# Nanobody recognition of the ethyl tert-butyl ether degradation protein EthD

The target is EthD from Helotiales, possibly a single domain of the protein: MASQEIVVTLLYPATEKFDMNYYLTSHMATVEKQFTPTGLTKWQVVKAAPDTGYSTVCHLWFKSKEAADECFASAGNIMADIPNYTDVKPVTIGGQVVGGN

The starting nanobody, numbered sequentially rather than by an antibody scheme: QVQLQESGGGLVQPGGSLRLSCAASGSGSIFNLMGWYRQAPGKQREQVATISNDGSTNYADSVKGRFTISRDNAKNTVYLQMNSLKPEDTAVYYCNAWWVESAFSMEESWGQGTQVTVSS

Structure prediction before any mutation:
Amino acid sequence: MASQEIVVTLLYPATEKFDMNYYLTSHMATVEKQFTPTGLTKWQVVKAAPDTGYSTVCHLWFKSKEAADECFASAGNIMADIPNYTDVKPVTIGGQVVGGN
Amino acid sequence: QVQLQESGGGLVQPGGSLRLSCAASGSGSIFNLMGWYRQAPGKQREQVATISNDGSTNYADSVKGRFTISRDNAKNTVYLQMNSLKPEDTAVYYCNAWWVESAFSMEESWGQGTQVTVSS
């Protein structure tokens, strides 16, 4: 059975200013509370290895693209929170999950 | 393609007021976050004020109590009311829109800027 599941990945460009404690305990708590009822199923934050060009990577799994679209349609408050933990905007990529364990 | 057009800049005396407007064209999308940024000569661009599509606002400490951001979603327009202007507010003011076109497409647009000069 083909999965409707998708991932949105946010990659934060390298910066000296990224407050990981705030990000994990405040920002992602808001994301989880706001997005889970509509179809966020998993999130995972990675501290990127040195010299990769990025500092932090966030993966968000959604049950479908339609669910993700609905979540992001109301994400203005989440996007407005970014200056509280970093001075960069993330690059986003996303797509359908086509395999895994 | 979204285009942002600022207006309302100019020369004003200290203590005066200006109202900036920024109209978006080229998309029917609701912008998740709109805002105003400014850049004085030789300085980095800084956030002045933002307003989300739910009406939540954020202000730089240097402008709190003097500046008010508002938006008209039906016109895709954001406003910055600037009162009690000071010489240190002199800068080019840029409008920004940041939105999720879809879960796979996060988009940003900047205006070309409008000059605000506060001088006697």
């Amino acid at each position: 059975m083909a999965s409707q599941e998708i991932v949105v990945t946010l990659l934060y460009p390298a910066t000296e200013k990224f407050d990981m404690n705030y990000y994990l305990t405040s920002h992602m708590a808001t994301v989880e509370k706001q997005f889970t009822p509509t179809g966020l199923t998993k999130w995972q934050v990675v501290k990127a290895a040195p010299d990769t060009g990025y500092s932090t990577v966030c993966h968000l799994w959604f049950k479908s693209k339609e669910a993700a679209d609905e979540c992001f349609a109301s994400a203005g408050n989440i996007m407005a929170d970014i200056p509280n933990y970093t001075d960069v905007k993330p690059v986003t990529i996303g797509g359908q999950v086509v395999g895994g364990n | 393609q979204v285009q942002l057009q600022e207006s309302g800049g100019g020369l004003v005396q200290p203590g005066g007021s200006l109202r900036l407007s920024c109209a978006a064209s080229g998309s029917g999308s609701i912008f998740n976050l709109m805002g105003w940024y400014r850049q004085a000569p030789g300085k980095q661009r800084e956030q002045v004020a933002t307003i989300s599509n739910d009406g939540s606002t954020n202000y730089a400490d240097s402008v709190k109590g003097r500046f008010t951001i508002s938006r008209d979603n039906a016109k895709n327009t954001v406003y910055l009311q600037m009162n009690s202007l000071k010489p240190e507010d002199t800068a080019v003011y840029y409008c920004n829109a940041w939105w999720v076109e879809s879960a796979f497409s996060m988009e940003e647009s900047w205006g070309q800027g409008t000059q605000v000069t506060v001088s006697s």

All structures and binding effects described here are computed, and only experiment could confirm them.

## Trial 1: serine 102 to asparagine

Changing serine 102 to asparagine in the binder's CDR3 leaves predicted binding about the same. Ser102 only grazes the target's Lys65 and Asp69, and the longer asparagine rests against Lys65 to no evident benefit. The starting design remains the reference.

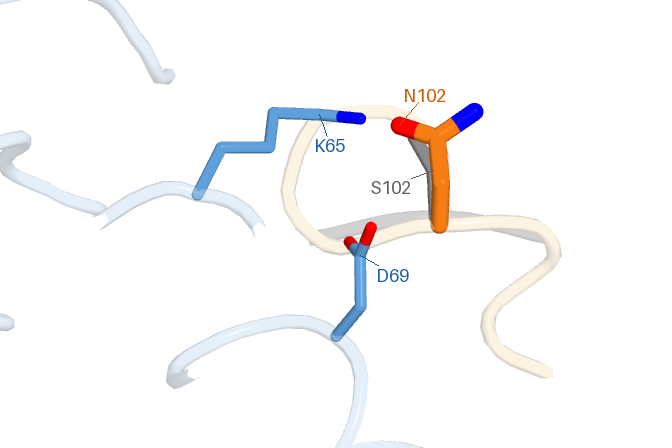
Serine 102 to asparagine near target Lys65 and Asp69, with the old side chain gray, the new one orange and target residues blue. Each close-up shows one of several predicted models, with close polar atoms joined by dashes; the discussion ignores those that don't recur across predictions.

## Trial 2: asparagine 32 to serine, serine 52 to threonine

With asparagine 32 to serine in CDR1 and serine 52 to threonine in CDR2, predicted affinity is lower. Asn32 hydrogen-bonds to the target backbone at Phe72 and Ala73, whereas the shorter serine keeps only the contact with Met79. Thr52 meets target Gly76 as serine did. The lost bonds are a plausible cause, although neither substitution is tested alone, and both are dropped.

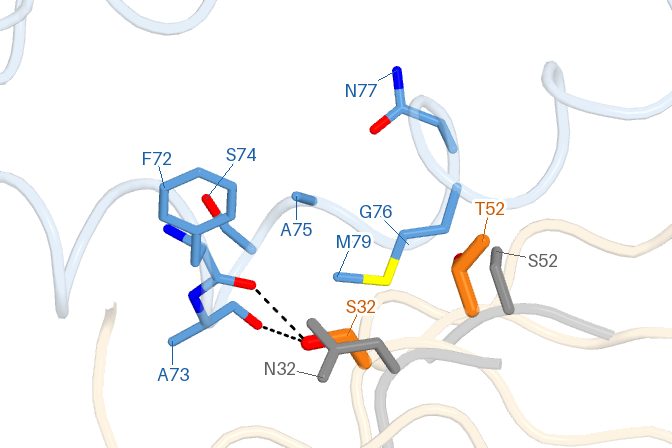
Asparagine 32 to serine and serine 52 to threonine beside target residues Phe72 through Asn77 and Met79.

## Trial 3: valine 100 to alanine

Substituting valine 100 to alanine in CDR3 is predicted to stabilize the complex. Both side chains touch the target's helical Phe72, but with alanine the binder's Phe104 also reaches target Val8, and its Met106 reaches Met79. Removing the branched side chain may let the loop settle closer. This variant becomes the reference.

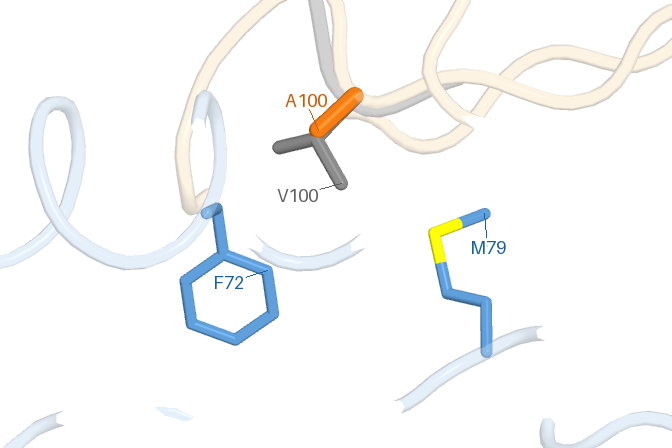
Valine 100 to alanine with target Phe72 and Met79.

## Trial 4: asparagine 32 to histidine, tryptophan 98 to phenylalanine

Asparagine 32 to histidine, together with tryptophan 98 to phenylalanine in CDR3, gives stronger predicted binding. His32 preserves the backbone hydrogen bonds to target Phe72 and Ala73, and its ring adds contact with Ala73 and Gly76. The smaller Phe98 gives up target Ile82 but keeps Met79, Lys89 and Pro90.

The binder's framework also joins in: Tyr37 hydrogen-bonds to target Lys89 and Gln47 meets Pro83. In CDR2, Asp54 gains target Asn77, while Asn53 loses its bond to Ala73. Both substitutions enter the reference, and the credit cannot be divided between them.

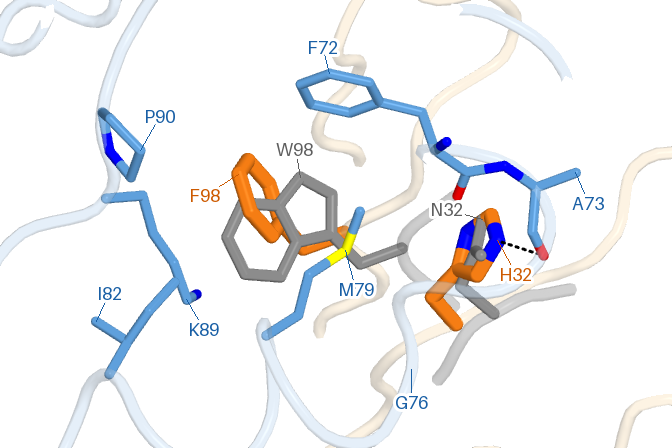
Asparagine 32 to histidine and tryptophan 98 to phenylalanine among target Phe72, Ala73, Gly76, Met79, Ile82, Lys89 and Pro90.

## Trial 5: serine 102 to glutamate, serine 105 to arginine

The CDR3 pair serine 102 to glutamate and serine 105 to arginine ranks far worse. Glu102 forms a salt bridge with target Lys65 but also sits near the negative Asp69, which may cancel the benefit. Arg105, like serine, hardly reaches target Thr92. Farther away, the binder's His32 loses its backbone hydrogen bonds, suggesting a disturbance beyond CDR3. The reference is unchanged.

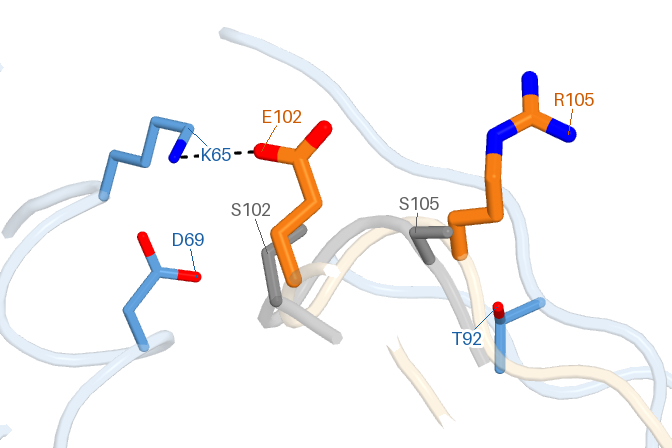
Serine 102 to glutamate and serine 105 to arginine near target Lys65, Asp69 and Thr92.

## Trial 6: leucine 33 to glycine, serine 52 to leucine

Combining leucine 33 to glycine in CDR1 with serine 52 to leucine makes a much poorer predicted binder. Leu33 lies against target Ala80, where glycine makes no lasting contact. Leu52 extends from target Gly76 to Asn77, but the binder's Tyr37, Asp54 and Asn58 lose interactions. A gap at 33, crowding at 52, or both could be responsible. Neither substitution is kept.

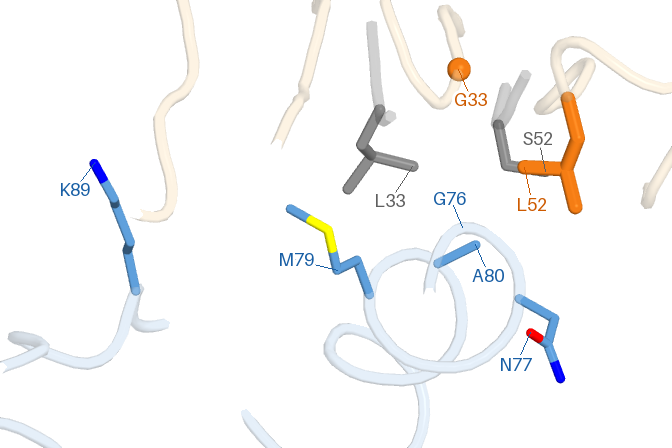
Leucine 33 to glycine and serine 52 to leucine with target Gly76, Asn77, Met79, Ala80 and Lys89.

## Trial 7: leucine 33 to arginine, aspartate 54 to arginine

Predicted binding is far weaker after leucine 33 to arginine and aspartate 54 to arginine. In the reference, these residues touch target Ala80 and Asn77, respectively. The variant cannot be placed reliably on the target, so its contacts are unknown. A long, charged side chain may be ill suited to leucine's nonpolar site. The reference stands.

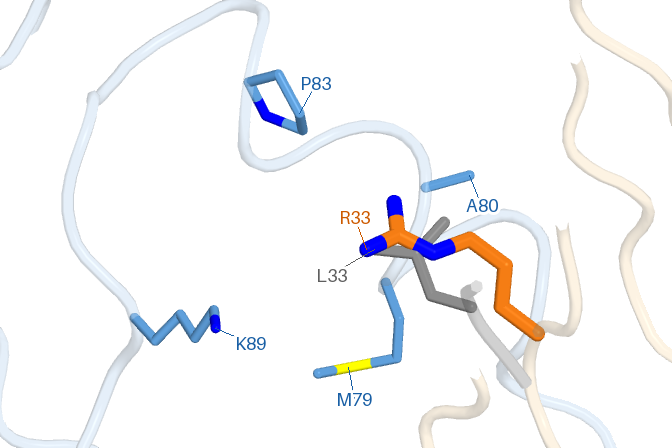
Leucine 33 to arginine with target Met79, Ala80, Pro83 and Lys89.

## Trial 8: serine 52 to lysine, phenylalanine 104 to serine

Serine 52 to lysine, paired with phenylalanine 104 to serine in CDR3, is predicted to destabilize the complex severely. Phe104 normally covers target Lys65 and a strand surface formed by Ile6, Val8, Gly94 and Gly95. Serine could hardly replace that ring, and lysine brings bulk and charge toward target Gly76. With no dependable binding geometry for the variant, these explanations remain inferences. Both substitutions are discarded.

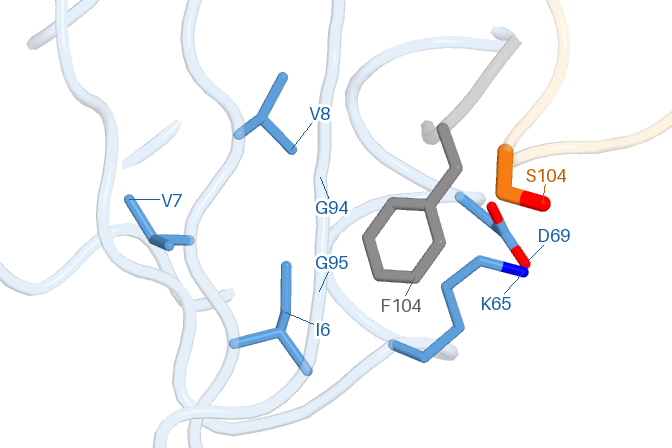
Phenylalanine 104 to serine, overlaid on the reference pose, with target Ile6, Val7, Val8, Lys65, Asp69, Gly94 and Gly95.

## Trial 9: serine 56 to isoleucine, methionine 106 to leucine

With serine 56 to isoleucine in CDR2 and methionine 106 to leucine in CDR3, predicted affinity is higher. Ser56 only brushes target Ala80, while isoleucine lies against both Ala80 and Asn77, which the binder's Asp54 no longer touches. Leu106 keeps target Phe72 and Thr92 but loses Leu10 and a backbone hydrogen bond to Thr92. The binder's Phe98 regains target Ile82.

Added nonpolar contact at 56 is a reasonable explanation, though its effect is not isolated. The reference takes on both substitutions.

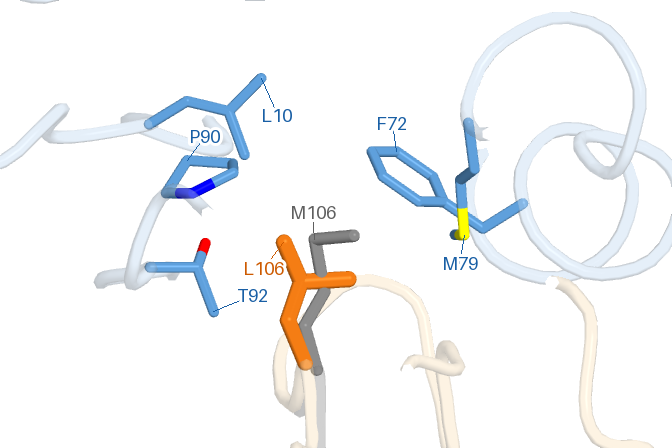
Methionine 106 to leucine among target Leu10, Phe72, Met79, Pro90 and Thr92.

## Trial 10: histidine 32 to asparagine, phenylalanine 98 to tryptophan

Reverting histidine 32 to asparagine and phenylalanine 98 to tryptophan weakens predicted binding. Asn32 retains the backbone hydrogen bonds but lacks the ring's contact with target Ala73 and Gly76. Trp98 touches the same residues as Phe98, yet the binder's Leu33, Tyr37 and Gln47 lose target Met79, Lys89 and Pro83, respectively. The larger ring may hold that face of the nanobody away. His32 and Phe98 stay, again supported as a pair.

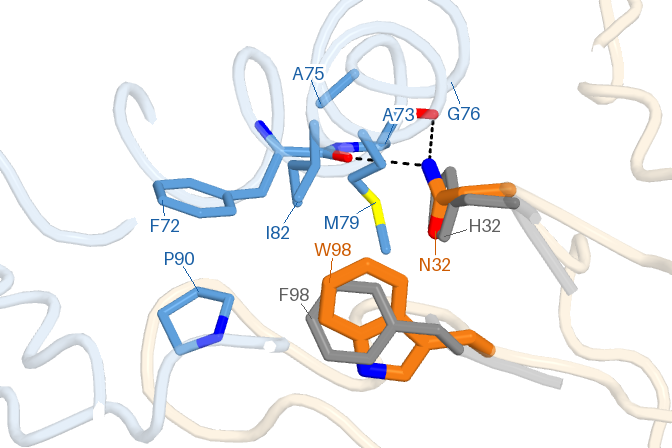
Histidine 32 to asparagine and phenylalanine 98 to tryptophan with target Phe72, Ala73, Ala75, Gly76, Met79, Ile82 and Pro90.

## Trial 11: serine 52 to aspartate, serine 105 to threonine

A variant carrying serine 52 to aspartate and serine 105 to threonine ranks much worse. Asp52 still meets target Gly76, and Thr105 remains at the fringe of Thr92, but the binder's Ile56 loses target Asn77 and Ala80. A carboxylate beside Gly76 may shed water without finding a charged partner, unsettling CDR2. The reference keeps both serines.

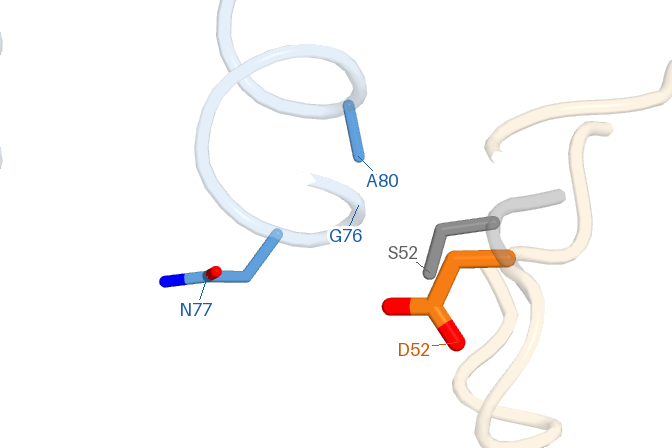
Serine 52 to aspartate near target Gly76, Asn77 and Ala80.

## Trial 12: asparagine 53 to aspartate, serine 102 to asparagine

Asparagine 53 to aspartate in CDR2, with serine 102 to asparagine, has no clear effect on predicted affinity. Before and after, residue 53 only skims target Gly76, and residue 102 skims Lys65 and Asp69. Such peripheral positions can probably remain in water, which would explain why a new charge at 53 is tolerated. Neither change is adopted.

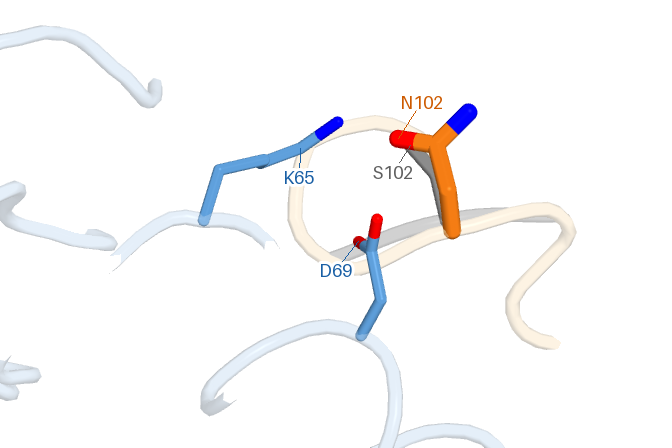
Serine 102 to asparagine beside target Lys65 and Asp69.

## Trial 13: alanine 100 to proline, glutamate 108 to tyrosine

Introducing alanine 100 to proline and glutamate 108 to tyrosine in CDR3 yields a poorer predicted binder. Pro100 touches target Ala73 as well as Phe72. Tyr108 trades the salt bridge with target Lys89 for a backbone hydrogen bond and added contact with Met79 and Ile82.

The nanobody shifts, gaining framework contacts while its His32 loses target Gly76, Met79 and the bond to Phe72. The new interactions apparently fail to repay those displaced, and the reference is retained.

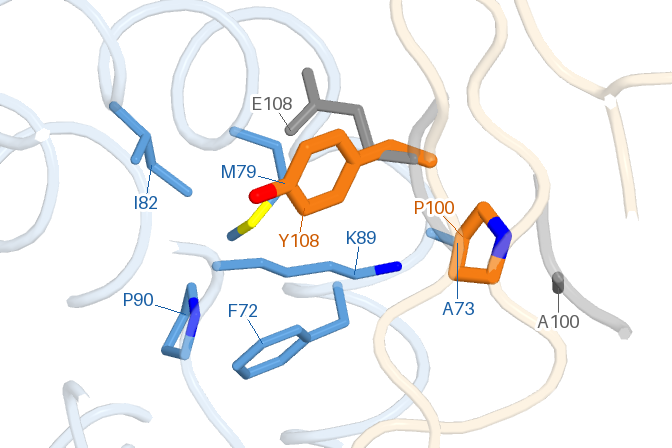
Alanine 100 to proline and glutamate 108 to tyrosine, with the reference overlaid on the new pose, near target Phe72, Ala73, Met79, Ile82, Lys89 and Pro90.

## Trial 14: leucine 33 to alanine, serine 52 to tyrosine

Predicted affinity is far lower with leucine 33 to alanine and serine 52 to tyrosine. Alanine loses leucine's hold on target Met79 and Ala80, and Tyr52 leaves Gly76 to cover those residues instead. The binder's His32 also loses target Gly76 and its bond to Ala73. As in trial 6, moving bulk from 33 to 52 seems to spoil the fit. The pair is set aside.

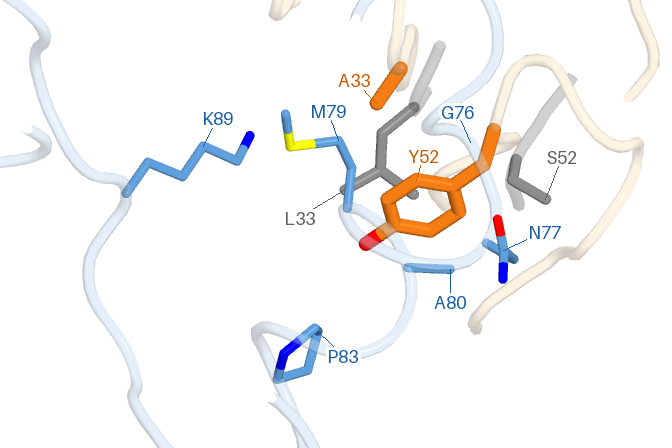
Leucine 33 to alanine and serine 52 to tyrosine with target Gly76, Asn77, Met79, Ala80, Pro83 and Lys89.

## Trial 15: leucine 33 to valine

On its own, leucine 33 to valine ranks about level with the reference. Valine maintains contact with target Met79 and Ala80, so a somewhat smaller branched hydrophobic side chain appears sufficient. Elsewhere, the binder's Leu106 gains target Pro90 and its Phe98 loses Ile82. Leucine stays.

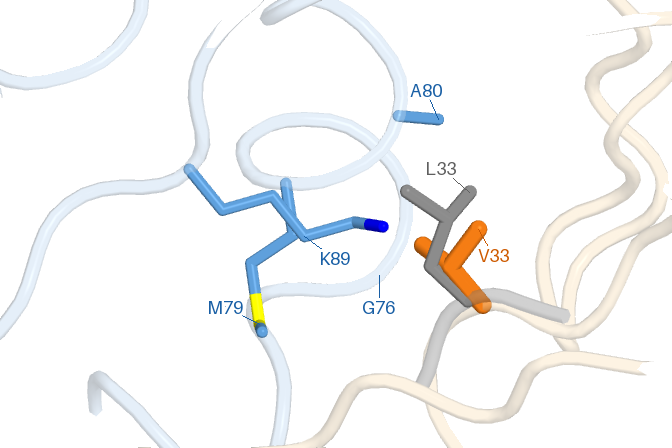
Leucine 33 to valine with target Gly76, Met79, Ala80 and Lys89.

## Trial 16: serine 102 to asparagine

Serine 102 to asparagine, made alone in the current reference, leaves predicted binding essentially unchanged. Both side chains make only glancing contact with target Lys65 and Asp69, consistent with a site that accepts either small, neutral polar residue. Serine is retained.

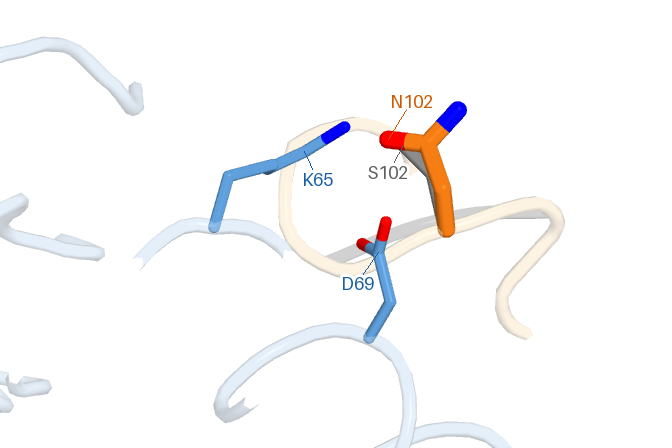
Serine 102 to asparagine alongside target Lys65 and Asp69.

## The resulting design

The best design is the reference from trial 9, carrying His32, Ile56, Phe98, Ala100 and Leu106. Its interface is modelled with confidence, and its predicted binding is far stronger than that of the starting nanobody.

Its sequence is: QVQLQESGGGLVQPGGSLRLSCAASGSGSIFHLMGWYRQAPGKQREQVATISNDGITNYADSVKGRFTISRDNAKNTVYLQMNSLKPEDTAVYYCNAFWAESAFSLEESWGQGTQVTVSS

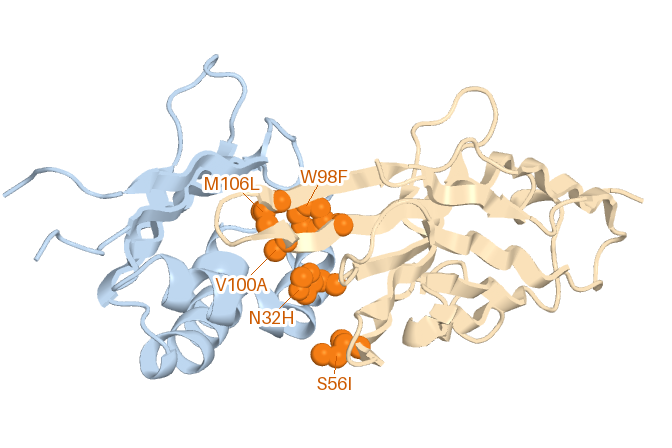
The final complex, with the target pale blue, the binder pale orange and side chains that differ from the start as orange spheres.

## What this target wants from a binder

The predictions favor a close, largely nonpolar fit along the target's helical surface from Phe72 to Ala80. The binder meets it with histidine at 32 for backbone hydrogen bonds and ring contact, leucine or valine at 33, a small serine at 52 and isoleucine at 56.

In CDR3, they favor alanine over valine at 100, against target Phe72, and phenylalanine at 98, tested together with His32. Phe104 covers the target's strands, and Leu106, introduced with Ile56, lies against Phe72 and Thr92. The binder's Glu108, Tyr37 and Asn96 supply charged and polar partners for target Lys89. Peripheral positions tolerate modest changes, such as aspartate at 53 and asparagine at 102.

The predictions argue against bulk or charge at 52, a tiny or charged residue at 33, glutamate at 102 beside target Asp69, and removing the ring at 104 or the salt bridge at 108. Each of these warnings comes from paired substitutions, so the individual costs remain uncertain.